User: What surface does the binder cover on this target, a VOC domain-containing protein from Pseudomonadota?

The target: MNRFHVHLNVADLEAGIRFYSALFAAEPAVRKPDYAKWMLEDPRVNFAISNTGRAPGIDHLGIQVDAAAALAEFGRRLDAAGTTVVPEEAAICCYAHSDKLWIEDPQGTRWETFHTTGDATTYYAGEAACATDGAACTPHVAAMTPKPATPTASCCAPKSGCC

The starting nanobody: QVQLVESGGGLVQAGGSLRLSCAASESIFSFYRMGWFRQAPGPEREFVATITRRGGKTYYRNSVKGRFTISRDNAKNTVYLQMNNMKPEDTAVYYCAAQRERGPPLPSGYDYWGQGTQVTVSS

Predicted starting complex, target first:
């Protein structure tokens, strides 16, 4: 069963964590200095907030799938409909490894369909461990946890632009 | 500010090859993710390929994967699209685009666009 995804940029992470923990009656499943995530079962939602210097508000929406085949079906269906689909295989963002497809609705709302394939130690696999953006390393880390055994997202340095 | 100029478009027979180049103004190219997009008659501009600012990762539209190769030479402020085994459905105006890597690599996040170069594949 798919999970709905929401990612918000927030200006004050701790205030956001307090508010959403109360709203959801749950603590975050992932809590980092620049990021928090709730994995709810009712409603079935992957809800993330981050403080990476991007403008507060909805960063993107998404659909989390449980299998690579389900992700491939999204890609095929959207491509057949003529939608611009931008893939990112083996991405590291938001303390996770994933395969993902980026889509934009006619109003400019960004959507991410993704299959999480594992945990990562940083928000991006950016510049902390490896200077290359495109290899197994993602863009540089901006807002950094101390020992960034990398990676970060939208994401590391406030200006990084990753995710 | 970044200016982008495409070149290398033209007419090619099906099965043939063509290489597009996109030159950028010099001083900031290495800070930008680069992409190629195309527009045929129809509703929207279609993603073709993107390359990270340092060139370590490349991503392709499924219909061109294995036939097209994006590359960049940051010393020359140039991104390339090598197009092999071309098909009539590849006929389009091809656009080079540049984005600060601040978000998803969606068209709405690309800050600078070239003027486009026509590519026509005859059967």

Advisor: It covers a patch of strands and loops bearing charged and hydrophobic side chains. All structures and binding effects here are a model's predictions, not measurements. Numbering is sequential along each chain, with no antibody scheme. Mutations are always in the binder, and each variant is compared with the reference, the best design so far.

User: What does T52R+G103H do, in CDR2 and CDR3?

Advisor: The start has no reliable pose, so the old contacts are unknown. The pair is predicted to be helpful and becomes the reference. R52 forms a salt bridge with target E88, while H103 hydrogen-bonds to target R54 and the Y124 backbone. Either could be anchoring the binder.

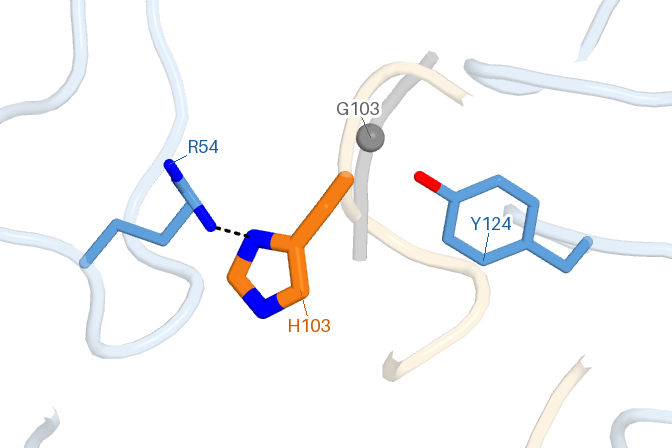
G103H beside target R54 and Y124, with old side chains gray, new ones orange and the target blue. Here and below, any dashes link polar atoms that lie close in one sampled model; the text goes by what most predictions agree on, which may be fewer bonds.

User: And R54S+R100G+R102G+H103R?

Advisor: Binder R54 grazes target G126, R100 has no steady partner, R102 pairs with target D34 and E127, and H103 holds target R54. The modelled interface deteriorates sharply, leaving no reliable pose. Lost salt bridges, or an arginine facing target R54, may be responsible.

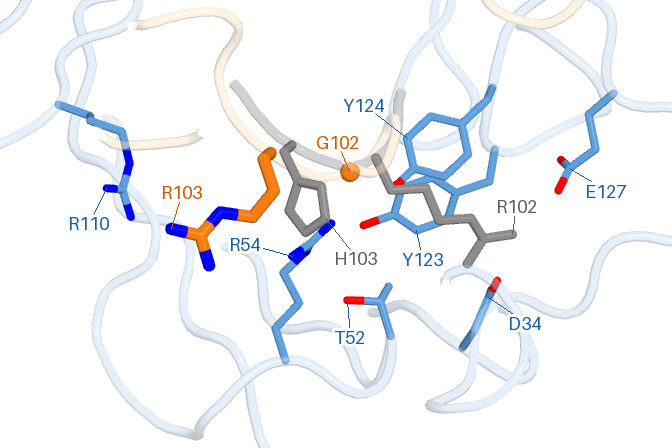
R102G+H103R near target D34, R54, Y124 and E127.

User: How about F31P+R52L+R53Q+P105T?

Advisor: F31 in CDR1 and R53 touch little, R52 pairs with target E88, and P105 rests on target V86, E88 and W102. This is predicted to be very harmful. The pose becomes uncertain, perhaps through losing both the salt bridge and the proline's packing.

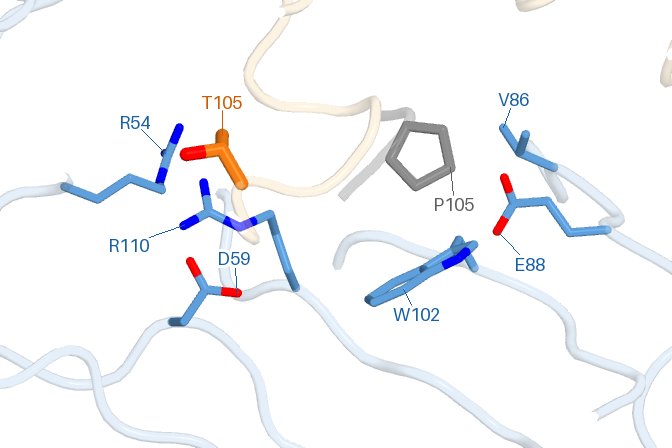
P105T near target V86, E88 and W102.

User: What about R52Y+Y59D+R102I+P107A?

Advisor: R52 and R102 carry salt bridges, Y59 lies along target P87, E88 and E89, and P107 brushes target E104. The modelled interface deteriorates badly, with no dependable pose. Besides the lost bridges, an aspartate beside two target glutamates probably brings repulsion.

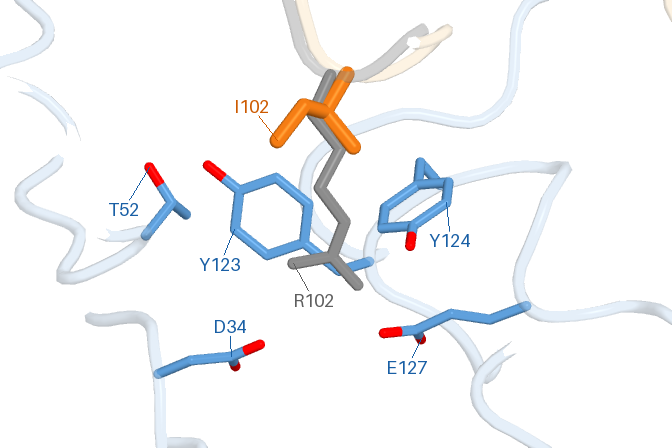
R102I near target D34, Y123, Y124 and E127.

User: What follows from R54S+Y59W+S108R+G109D?

Advisor: Binder R54 and G109 touch little, Y59 covers target P87 to E89, and S108 hydrogen-bonds to target E104 and R110. The set is predicted to be helpful and is carried forward. In a shifted pose, W59 keeps tyrosine's contacts, R108 pairs with target E104 and D109 with target R110. Matching those opposite charges plausibly helps, though no mutation is isolated.

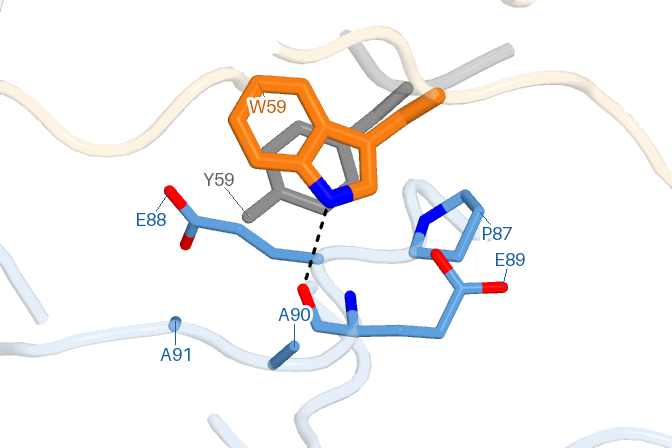
Y59W against target P87, E88 and E89.

User: And R53N+P104T?

Advisor: R53 has no steady partner, and P104 lies against target W102 and R110. The modelled interface improves, giving a new reference. T104 retains the W102 contact, and H103 trades its hydrogen bond to target R54 for one to target D59. Replacing proline may let the loop settle differently.

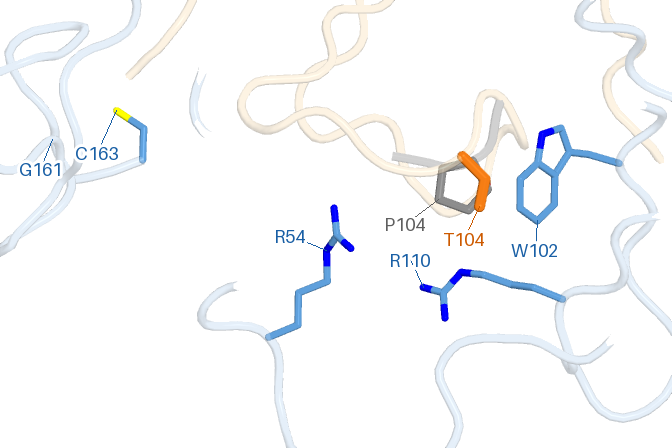
P104T near target W102 and R110.

User: What happens with W59Y+R108A?

Advisor: W59 covers target P87 to E89 and bonds to the E89 backbone; R108 pairs with target E104. The change is predicted to be harmful, so the reference stays. Tyrosine still packs but loses the hydrogen bond, and alanine hardly reaches E104. Either loss could matter.

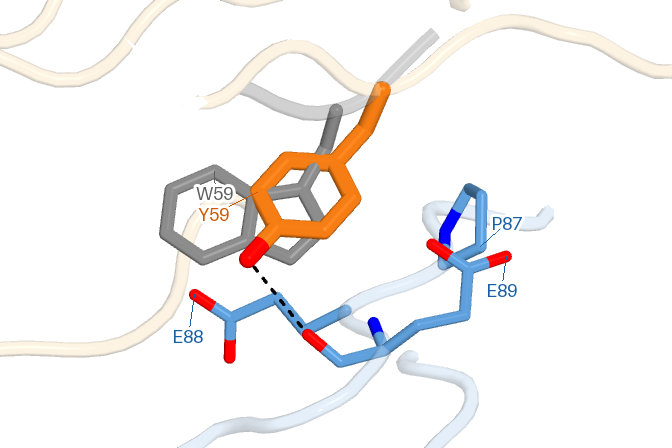
W59Y beside target P87, E88 and E89.

User: And R33L+W59Y+L106M+D109G?

Advisor: R33 pairs with target E88 and D109 with target R110. W59 covers target P87 to E89, while L106 nestles among target W102, I103, E104 and R110. The modelled interface deteriorates severely. No reliable pose remains, possibly because two salt bridges go together.

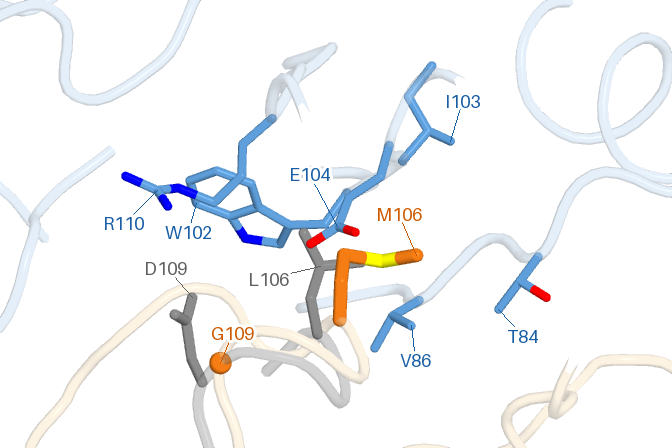
L106M+D109G near target W102, I103, E104 and R110.

User: How does R100G+E101G+T104N+R108K fare?

Advisor: R100 grazes target P151, E101 has no steady partner, T104 touches target W102, and R108 contacts target E104 and R110. It is predicted to be harmful. Lysine keeps the salt bridge but stops packing on R110. N104 bonds to target D59 while H103 loses that bond, perhaps a poor trade.

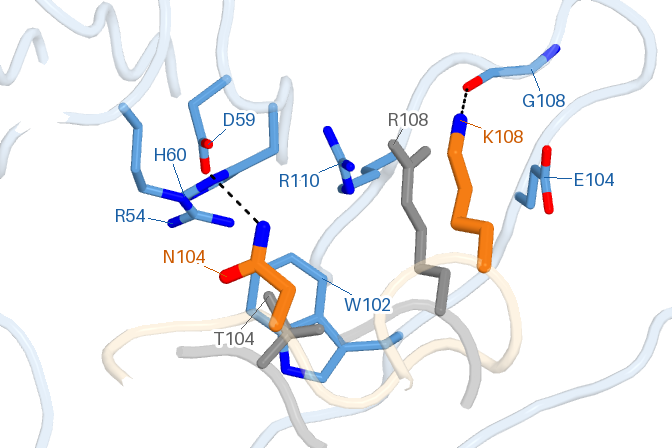
T104N+R108K near target D59, W102, E104 and R110.

User: What about R52T+W59Y+R108S+D109G?

Advisor: R52 now only brushes target A125, W59 covers target P87 to E89, and R108 and D109 pair with target E104 and R110. These reversions are predicted to be very harmful. The pose is unresolved, which fits a role for the charged pair.

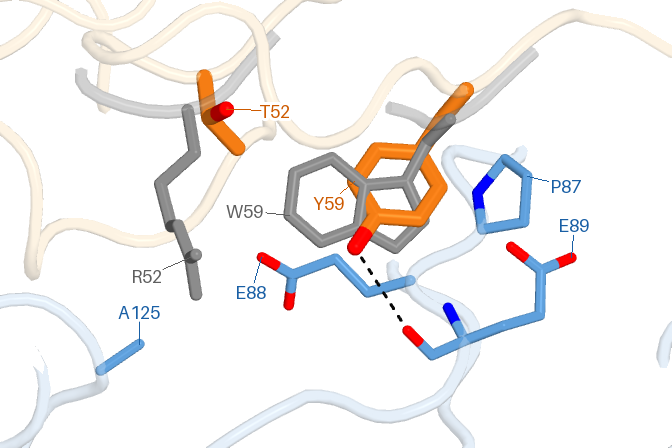
R52T+W59Y near target P87, E88, E89 and A125.

User: And W59Y+R100G+H103R+T104P?

Advisor: W59 covers target P87 to E89, R100 grazes target P151, H103 sits among target R54, D59 and R110, and T104 touches target W102. The modelled interface deteriorates greatly. Y59 and P104 still pack, but R103 lies near both target arginines, so repulsion is a likely contributor.

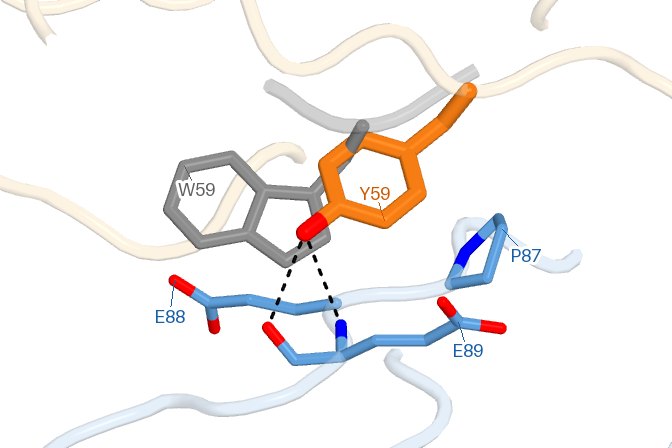
W59Y alongside target P87, E88 and E89.

User: What does I28N+R33P+K57Q+L106M do?

Advisor: I28 has no steady partner, R33 pairs with target E88, K57 touches target A90, and L106 lies on target W102, I103, E104 and R110. The prediction is that this is harmful. Q57 bonds to the A90 backbone, but P33 loses the salt bridge and M106 exchanges E104 and R110 for V86. Those losses may outweigh the gains.

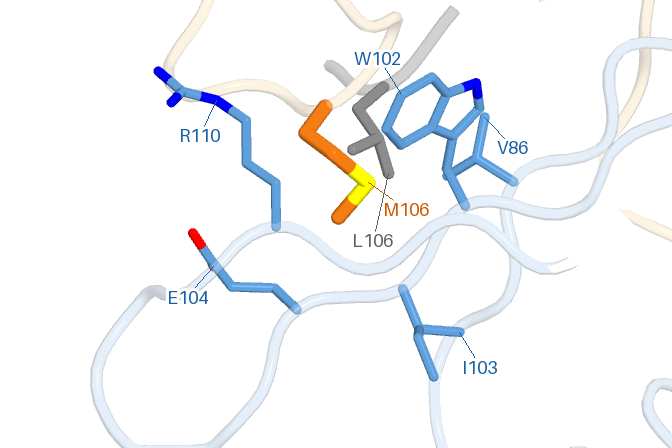
L106M among target V86, W102, I103, E104 and R110.

User: And R108N+D109W?

Advisor: The old residues form salt bridges with target E104 and R110. The modelled interface deteriorates sharply, with no credible pose. With only these neighbours changed, their charges look important, although tryptophan's bulk could also interfere.

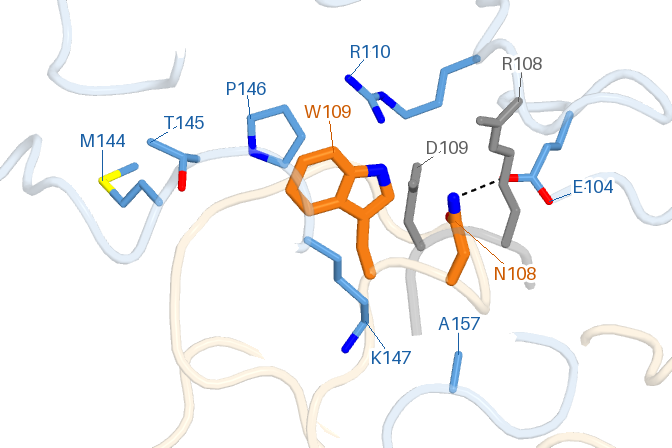
R108N+D109W near target E104 and R110.

User: What about R100G alone?

Advisor: R100 only grazes target P151. The mutation is predicted to be helpful and joins the reference. Glycine makes no steady contact, but the pose shifts: K57 pairs with target E89, and E101 reaches target R54 and K147. Loop freedom may explain this, and the earlier setbacks containing R100G probably reflect its companions.

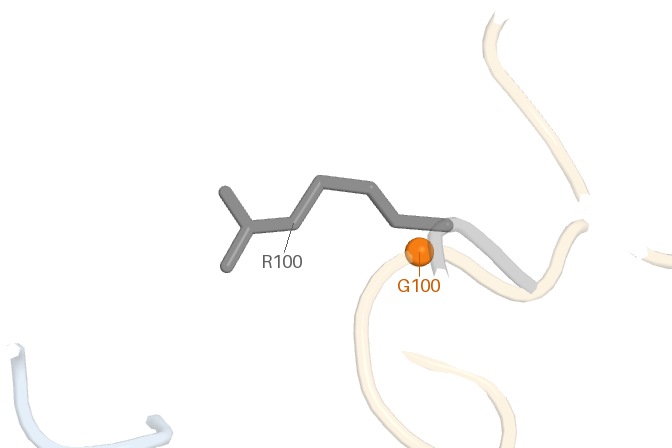
R100G, with no target residue close enough to draw.

User: And E101P?

Advisor: E101 makes a backbone hydrogen bond with target R54 and leans on target K147. Proline is predicted to be harmful here. It has no steady contact, and salt bridges from K57 to target E89 and R102 to target D59 disappear. Its rigid backbone may fit this version of the loop poorly.

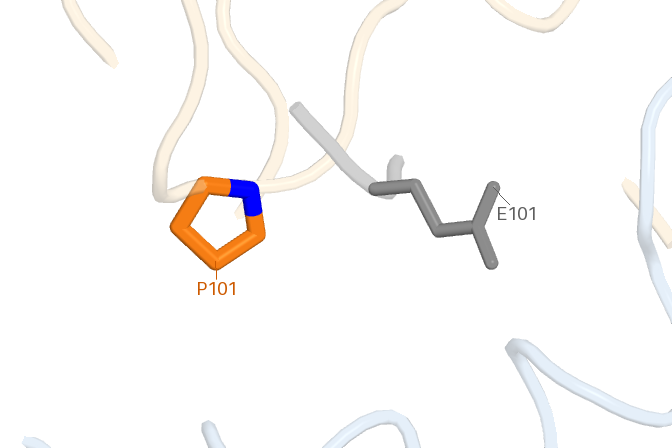
E101P, with no target residue within drawing range.

User: What comes of G55D+K57F+E101P+R102G?

Advisor: G55 has no steady partner, K57 pairs with target E89, and E101 touches target R54 and K147. R102 pairs with target D59 but crowds target R54 and R110. The modelled interface improves, and this becomes the reference. F57 lies on target E89 and A90, G102 makes backbone hydrogen bonds with target R54 and Y124, and D55 and P101 touch little. Glycine may relieve repulsion in this pose and accommodate the proline, but its contribution is not isolated.

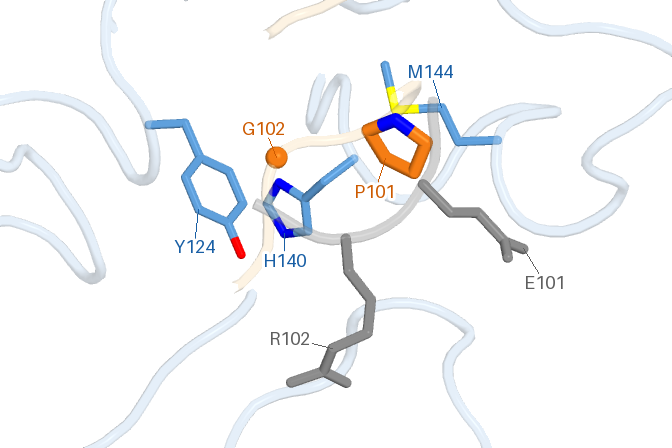
E101P+R102G near target Y124 and M144.

User: Which design is best overall?

Advisor: That last variant, which has a confident modelled interface and is predicted to be far better than the start.

Its sequence: QVQLVESGGGLVQAGGSLRLSCAASESIFSFYRMGWFRQAPGPEREFVATIRNSDGFTWYRNSVKGRFTISRDNAKNTVYLQMNNMKPEDTAVYYCAAQGPGHTPLPRDYDYWGQGTQVTVSS

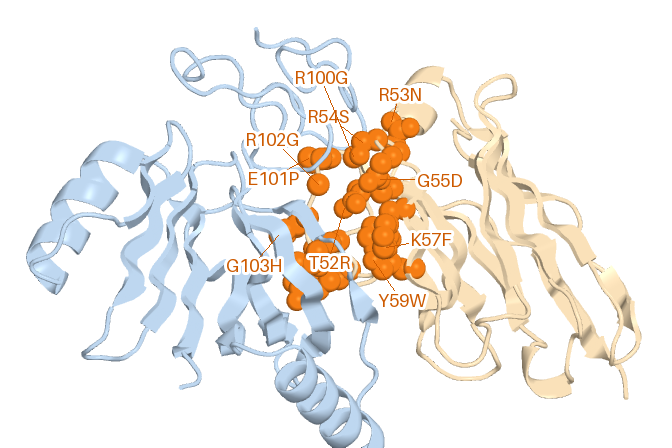
The final complex, target pale blue and binder pale orange, with side chains that differ from the start as orange spheres.

User: So what does this target want from a binder?

Advisor: The predictions favor matched charges around a hydrophobic patch. Binder R108 and D109 complement target E104 and R110, and R33 pairs with target E88. Binder T104, P105 and L106 cover target W102, with P105 also reaching V86 and L106 reaching I103.

Aromatic side chains suit the flanks: binder F47, W59 and F57 line target V86 to A90, Y32 meets target Y124 and A125, and Y112 meets target K147 and P148. Binder R52 bonds to the target A90 backbone and H103 to target D59. Glycine is favored at binder position 100 and fits at 102 in the final loop.

The predictions argue against arginine at binder position 103, breaking the R108 and D109 pair, replacing R33 or R52, and introducing proline at 101 by itself. Most of these preferences come from combined mutations, so individual contributions remain uncertain.